Designing an antibody against the YjdM C-terminal domain

The target is a bacterial protein containing a YjdM C-terminal domain. Its site consists of a lysine-rich loop and neighbouring strands that carry both hydrophobic and charged side chains.

Target sequence: MAVVDVNGVELQSGDNIVVIKDLKLKGSKNSVKQGTKAKIRLTKNENEVECKLDKLGTVVLKTEFIRKA

The binder is an antibody Fv, with each chain numbered sequentially rather than by an antibody scheme.

Starting design: VH: EVQLVQSGAEVKKPGASVKVSCKASGYTFTDYNIHWVRQAPGQGLEWIGGIDLEIGVKVYRRKFQGRVTMTADTSTSTVYMELSSLRSEDTAVYYCARQPDDGAFDVWGQGTLVTVSS VL: DVQVTQSPSSLSASVGDRVTITCRSSQSLLDDKGKNYLSWYLHKPGKAPQLLIYEASKRASGVPDRFSGSGSGTDFTLTISSLQPEDFATYYCMQNYDLPLTFGQGTKVEIK

A model of the two together, with the target as the first chain:
């Protein structure tokens, strides 16, 4: 299972990533801003990663919205 | 008619997992968020987490992190919530709810009773 | 986390009474466009919750006009102008300004 970022760069758990665009969460004021940095954990889904964001808790993002730092 | 229809009641032992389904109909599935809310006996409503089906972002309340997984199957317009490592305090009615842009929960599923007992 | 606190926790009332329930938020729920991120729900045992009010003051489709919402920022009120037999229920406010989404503890409206 190869999980890759938006540029096709392979990702592993413990990698640091950068969110590459604002992801406005429908129905709330908060959003995940472009430039947000996080450490990831891989899931069973090769198209997404899991990360902890202090104020939001656990957030799962599509790999197309992230770049390996 | 907009509807959310949930799977039936479940009885589980501590340590097991449960997967509850929520089938949407009557609207464009990916235009709305789906959230999960539970109510334990004698308690109020508690938000578990949600999924923005348009952009594919999921958020789980920190209390449930590591134990909850939400998935969606767009071909069947169904969202699933799986809760693992069940404890007696997870006994509750679990609801799915639809969230439009205004942020309220305008349509709710009928609820699924999950009972966790020895 | 944003906390919302309801008052009272319960009340007894008769059909025809005017009922008010308050919800107070630990942070302002008002954005720079004048939107308040607060909603009210009715919940009866054995049934799904039902949306009554969204954006603090807007009545959801099909909700009778005896239900109204008011307030802004941190202090919000749900008013039932003339209580009907079907209105005996538990009422919840919810804030959707910040994640995690949080509900008030509920207000049980009981028959006197």
């Amino acid at each position: 299972m190869a999980v890759v970022d938006v540029n096709g760069v392979e990702l592993q758990s413990g990698d640091n990533i950068v969110v590459i665009k604002d992801l406005k969460l429908k129905g709330s004021k908060n959003s995940v801003k472009q430039g947000t940095k996080a450490k990831i954990r891989l899931t069973k889904n090769e198209n997404e990663v899991e990360c902890k964001l202090d104020k939001l808790g656990t957030v799962v993002l599509k790999t197309e919205f992230i770049r390996k730092a | 008619e907009v509807q959310l229809v949930q799977s039936g009641a479940e009885v589980k032992k501590p340590g097991a997992s449960v997967k509850v389904s929520c089938k949407a109909s009557g609207y464009t599935f990916t235009d709305y968020n789906i959230h999960w809310v539970r109510q334990a006996p004698g308690q109020g409503l508690e938000w578990i987490g949600g999924i923005d089906l348009e952009i594919g972002v999921k958020v789980y309340r920190r209390k449930f992190q590591g134990r909850v997984t939400m998935t969606a199957d767009t071909s069947t317009s169904t969202v699933y919530m799986e809760l693992s490592s069940l404890r007696s305090e997870d006994t509750a009615v679990y609801y799915c709810a639809r969230q439009p842009d205004d942020g309220a929960f305008d349509v709710w599923g009928q609820g699924t009773l999950v009972t966790v007992s020895s | 986390d944003v906390q919302v606190t309801q008052s009272p926790s319960s009340l007894s009332a008769s059909v025809g009474d005017r009922v008010t329930i308050t919800c107070r938020s630990s942070q302002s729920l008002l954005d720079d466009k004048g939107k308040n991120y607060l909603s009210w729900y009715l919940h009866k045992p054995g049934k799904a919750p039902q949306l009554l009010i969204y954006e603090a003051s807007k009545r959801a489709s099909g909700v009778p006009d005896r239900f109204s919402g008011s307030g802004s920022g941190t202090d919000f009120t749900l008013t039932i102008s003339s209580l009907q037999p079907e209105d005996f229920a538990t009422y919840y406010c919810m804030q959707n300004y910040d994640l995690p989404l949080t509900f008030g503890q509920g207000t049980k409206v009981e028959i006197k």

All structures and binding outcomes here are computed, and none has been checked by experiment. Each variant is built on the best design so far, called the parent.

In the starting model, heavy-chain N33, D52 and E54 gather around target K26, while light-chain Y37 and Y97 lie against target K29. Heavy-chain K58 and Y60 pair backbone to backbone with target strand residues V60 and T58.

1. The binder carrying heavy-chain N33→Q and light-chain Y37→N is predicted to fall far short of the parent. N33 hydrogen-bonds to the backbone of target K26, and Y37 rests on target S28 and K29. The variant has no reliable bound structure, so the longer amide, the lost ring or both could be responsible.

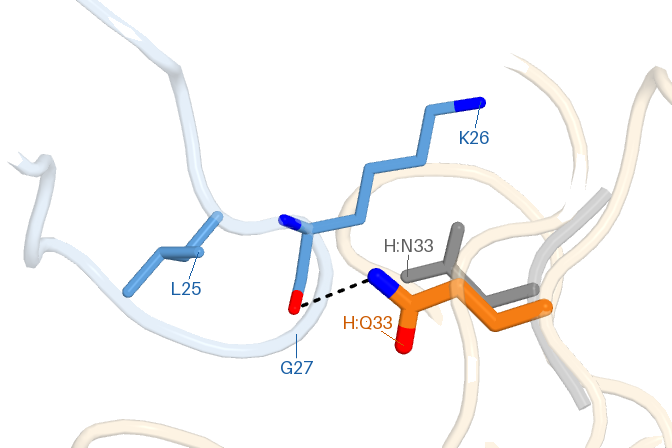
Heavy-chain N33→Q beside target L25, K26 and G27, with the old side chain gray, the new one orange and target residues blue. Only one of the repeated predictions is pictured each time, with dashes for its possible hydrogen bonds; the text counts only contacts that most of the models share.

2. In the heavy-chain D101→H variant, the modelled interaction weakens. Aspartate lies against target K26, whereas histidine makes a backbone hydrogen bond with target G27. Some contacts appear elsewhere, but heavy-chain D31 loses its bond to target K26 and light-chain Y37 leaves target S28, which may outweigh the gains.

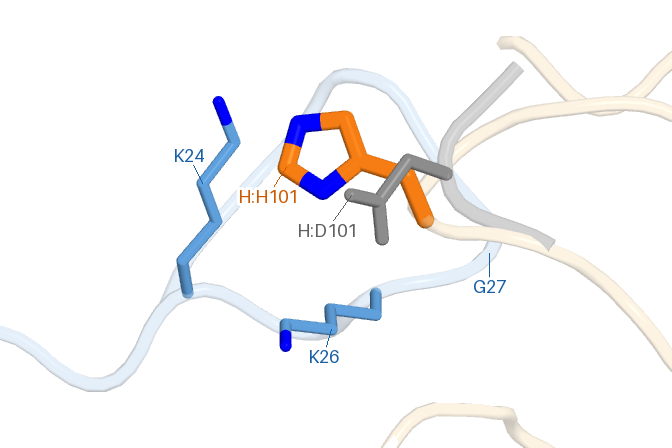
Heavy-chain D101→H with target K24, K26 and G27.

3. The heavy-chain D52→N variant shows greatly reduced predicted binding. D52, in CDR-H2, hydrogen-bonds to the backbone of target K26. Asparagine is similar in size, yet the variant cannot be placed confidently on the target, leaving the cause unclear.

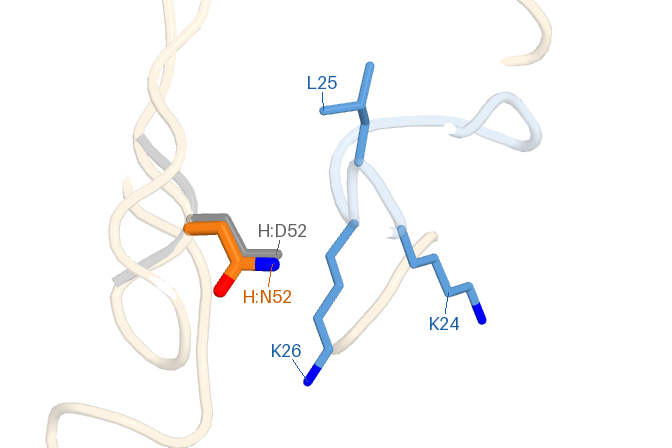
Heavy-chain D52→N with target K24, L25 and K26.

4. In silico, light-chain K33→D should lower affinity sharply. K33 has no stable contact with the target, and the variant yields no dependable complex. The contacts do not explain why this charge reversal costs so much.

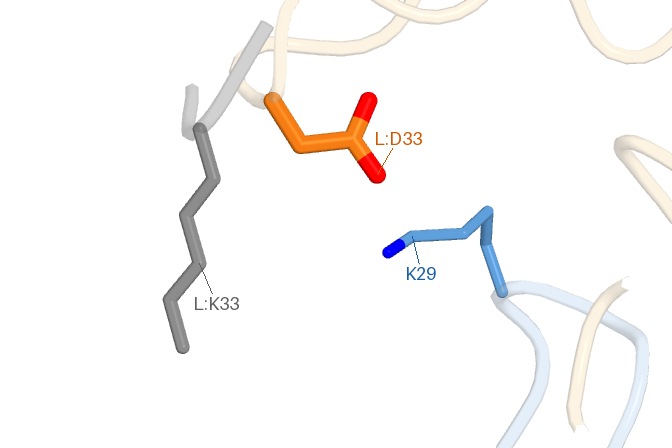
Light-chain K33→D with target K29.

5. With heavy-chain D52→H, the binder is predicted to underperform the parent by a wide margin. A polar ring replaces the aspartate that bonds to the target K26 backbone, but the bound arrangement is too uncertain to show what histidine does.

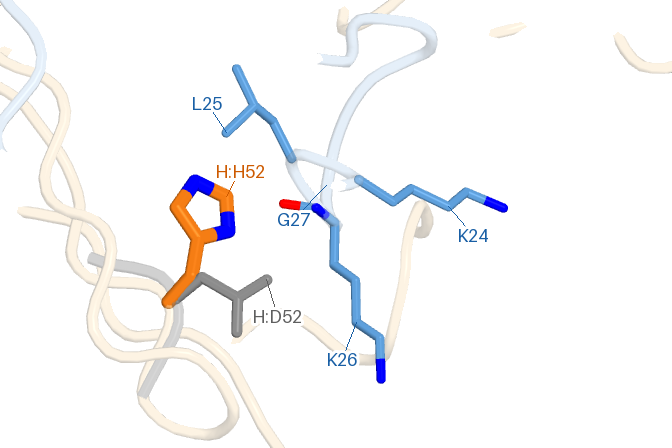
Heavy-chain D52→H with target K24, L25, K26 and G27.

6. In the light-chain D98→A variant, the computed interaction strengthens. Alanine gives up a hydrogen bond to target N30 and only grazes it, while light-chain D31 gains a salt bridge with target K29. That new charge pair may more than repay the loss. This variant becomes the parent.

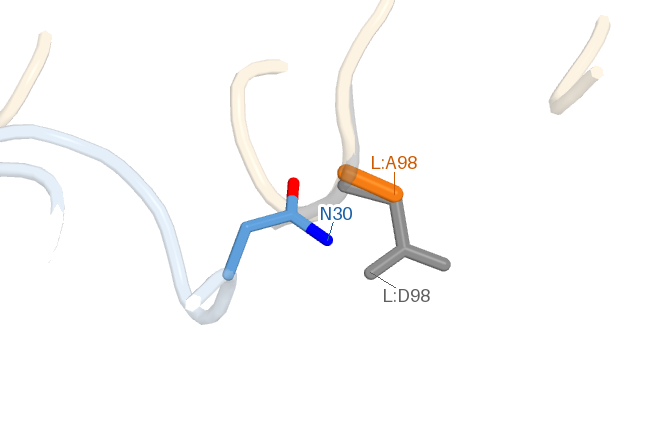
Light-chain D98→A with target N30.

7. The variant combining heavy-chain D52→F and light-chain L99→S shows improved predicted binding. F52 trades the bond to the target K26 backbone for contact with target L25, a plausible hydrophobic match. L99 touches target N30 and L56; S99 leaves N30 but stays against L56 and hydrogen-bonds to its backbone. Several other heavy-chain contacts with target K26 disappear. Neither substitution can take sole credit, and both carry forward.

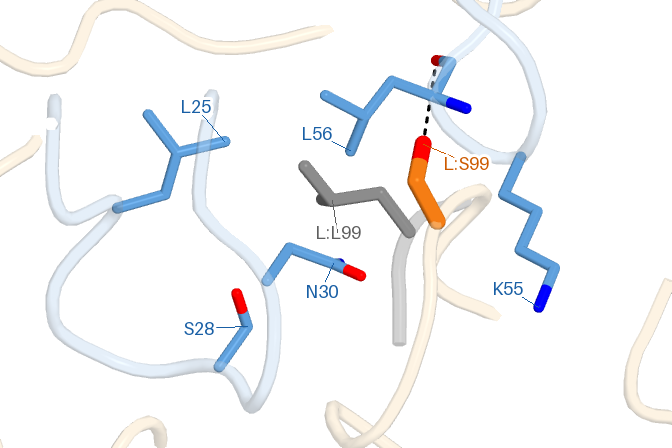
Light-chain L99→S with target L25, S28, N30, K55 and L56.

8. Heavy-chain N33→E is expected to lower affinity greatly. Glutamate lies against target K26 but loses asparagine's hydrogen bond to its backbone and forms no salt bridge. An amide can donate a hydrogen bond and a carboxylate cannot, which probably matters more here than the nearby positive charge.

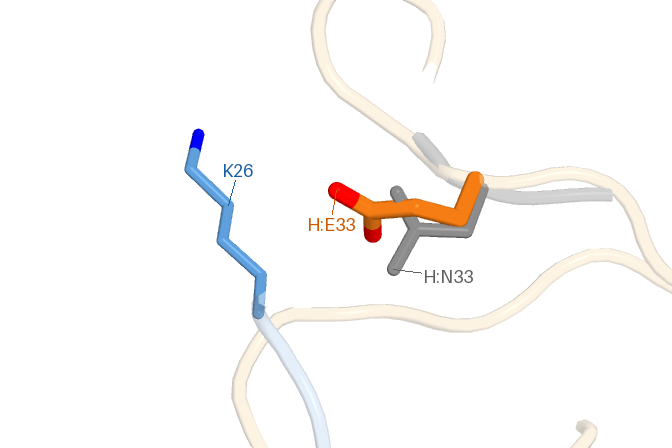
Heavy-chain N33→E with target K26.

9. The binder carrying heavy-chain E54→D roughly matches the parent in predicted binding. Both acids form a salt bridge with target K26, whose flexible side chain presumably accommodates the shorter reach. The parent keeps E54.

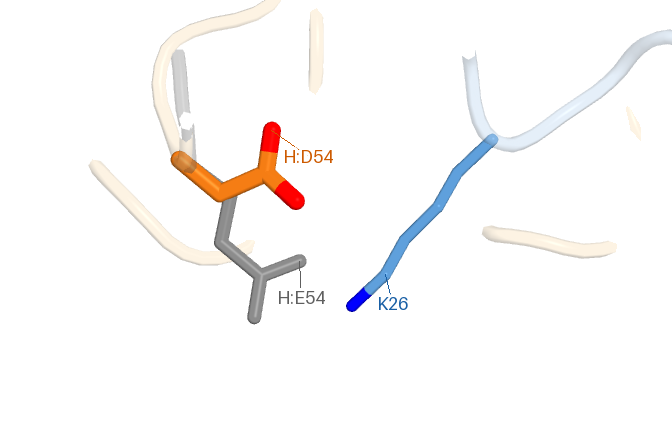
Heavy-chain E54→D with target K26.

10. With heavy-chain F105→L and light-chain A98→D, the modelled interaction strengthens. The restored D98 again hydrogen-bonds to target N30, and light-chain S99 leaves target L56 to bond to N30 through its own backbone. Neither residue at heavy-chain 105 contacts the target steadily. Since alanine is preferred at light-chain 98 in variant 6, an indirect effect of L105 or the changed surroundings may be involved. Both substitutions enter the parent.

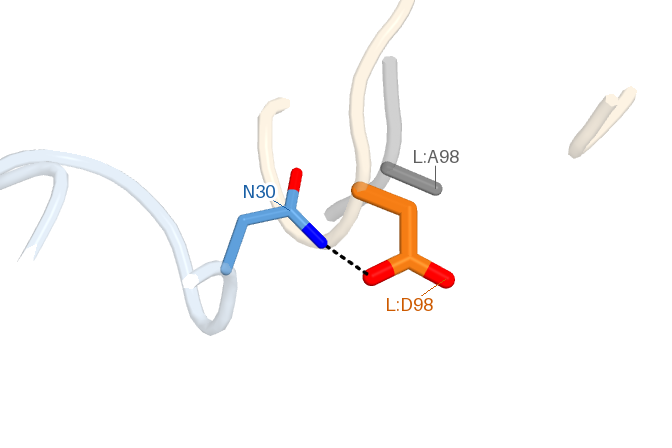
Light-chain A98→D with target N30.

11. The heavy-chain Q99→N and light-chain Y97→E variant shows much poorer computed binding. Either amide at heavy-chain 99 only brushes target K26 and G27. E97 gains a salt bridge with target K29 but loses the backbone pairing with it, and light-chain S99 loses its bond to target N30. Charge pairing may be a poor replacement for these backbone bonds, though the two substitutions are not separated.

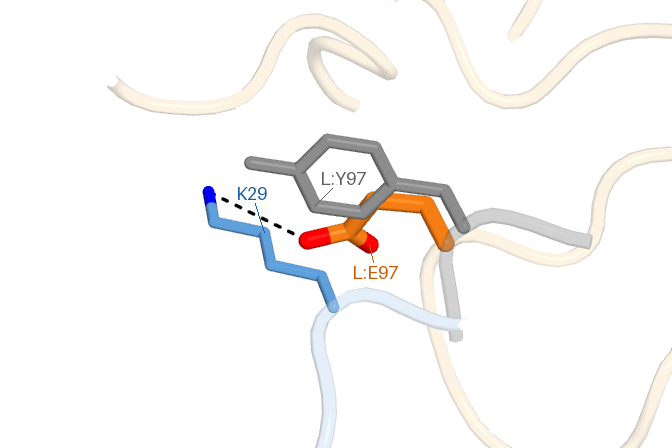
Light-chain Y97→E with target K29.

12. In silico, light-chain N96→Q together with light-chain P100→E should lower affinity. Q96 keeps the hydrogen bond to the target G27 backbone. E100 just reaches target L56 and G57, where proline has no steady contact. Amid other shifts, light-chain S99 loses its bond to target N30, so the pair may disturb the shape of CDR-L3.

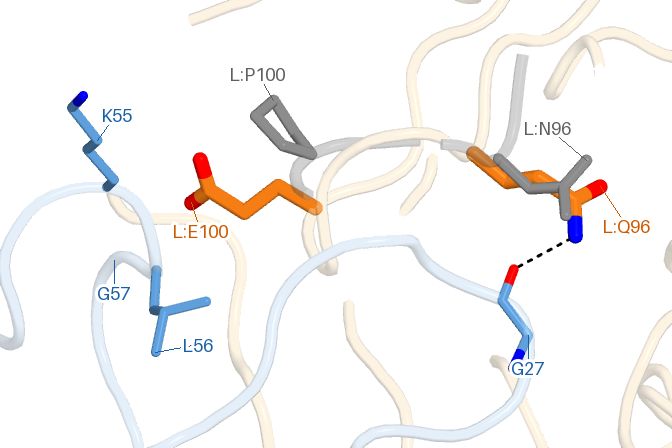
Light-chain N96→Q and P100→E with target G27, K55, L56 and G57.

13. The binder with light-chain Y37→D is predicted to bind far less well than the parent. Tyrosine covers target S28 and K29, whereas aspartate makes no lasting contact. The ring's packing surface appears important, and contacts gained elsewhere do not compensate.

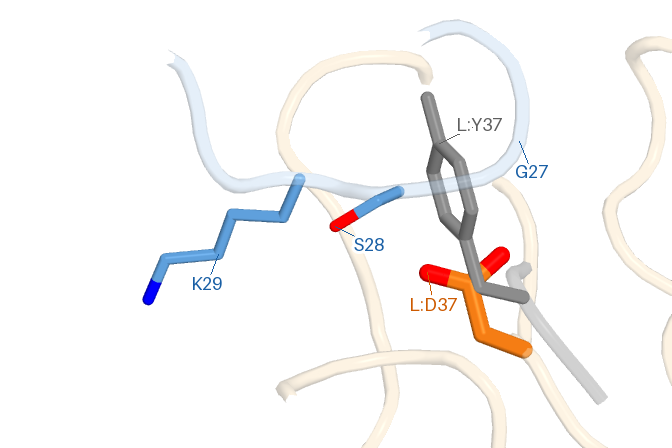
Light-chain Y37→D with target G27, S28 and K29.

14. In the variant with heavy-chain F52→Y and V57→Y, the modelled interaction is much weaker. Y52 still meets target L25, and Y57 adds target V32 and V59 to valine's contacts with L25 and L61. Light-chain S99, however, loses its bond to target N30. The added bulk or hydroxyl groups may suit this hydrophobic patch poorly despite the wider contact.

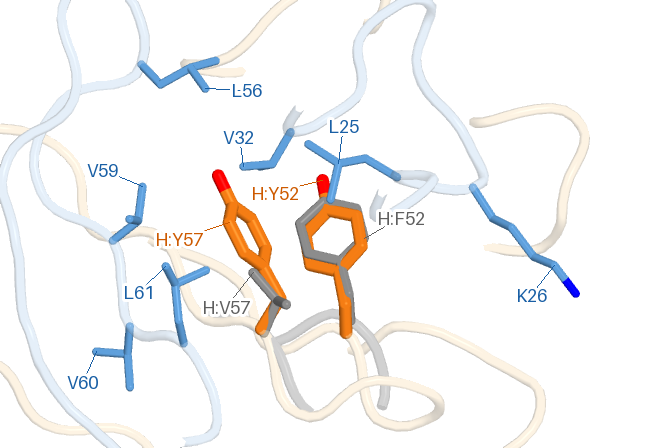
Heavy-chain V57→Y and F52→Y with target L25, K26, V32, L56, V59, V60 and L61.

15. The heavy-chain G56→S and D101→L variant shows essentially unchanged predicted binding. Both original residues only skim the target. S56 now rests on target K62, while L101 lies against target K26 and pairs with the G27 backbone. These extra contacts bring no clear benefit, so the parent stays.

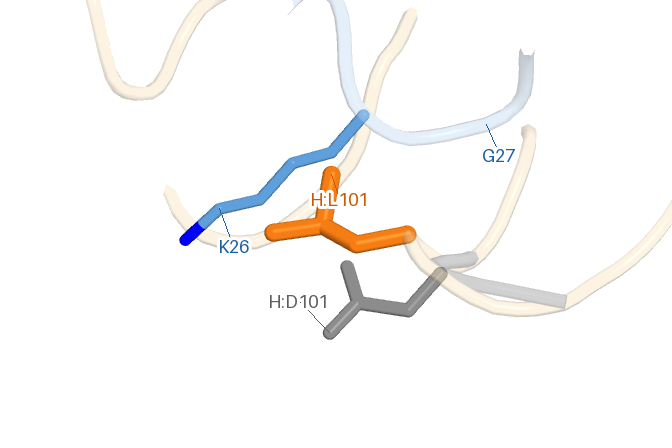
Heavy-chain D101→L with target K26 and G27.

The best design is variant 10, which has a confidently modelled interface and is predicted to bind far better than the start. It carries heavy-chain D52→F and F105→L and light-chain L99→S, with light-chain 98 back to aspartate.

Final design: VH: EVQLVQSGAEVKKPGASVKVSCKASGYTFTDYNIHWVRQAPGQGLEWIGGIFLEIGVKVYRRKFQGRVTMTADTSTSTVYMELSSLRSEDTAVYYCARQPDDGALDVWGQGTLVTVSS VL: DVQVTQSPSSLSASVGDRVTITCRSSQSLLDDKGKNYLSWYLHKPGKAPQLLIYEASKRASGVPDRFSGSGSGTDFTLTISSLQPEDFATYYCMQNYDSPLTFGQGTKVEIK

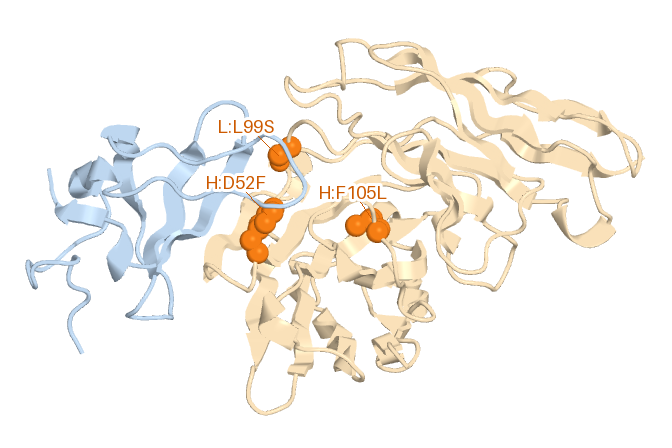
The final complex, with the target pale blue, the binder pale orange and side chains that differ from the start as orange spheres.

The predictions favor a binder that holds the target's K26 to N30 loop by its backbone as well as its side chains. Asparagines at heavy-chain 33 and light-chain 96 bond to that backbone, and either acid at heavy-chain 54 pairs with target K26. Light-chain Y37 and Y97 supply rings against target K29, while light-chain D98 and S99 bond to target N30, although the preference at 98 seems to depend on context.

Beside the loop, the favored design sets nonpolar heavy-chain F52 and V57 on the patch formed by target L25 and L61. Heavy-chain K58 and Y60 pair with the target strand, and K58 also bridges to target E48.

The predictions argue against adding acids simply because the target is rich in lysine: they fare badly at heavy-chain 33 and light-chain 33 and 37, and within a double substitution at light-chain 97. Also disfavored are asparagine or histidine at heavy-chain 52, and tyrosines at heavy-chain 52 and 57 together.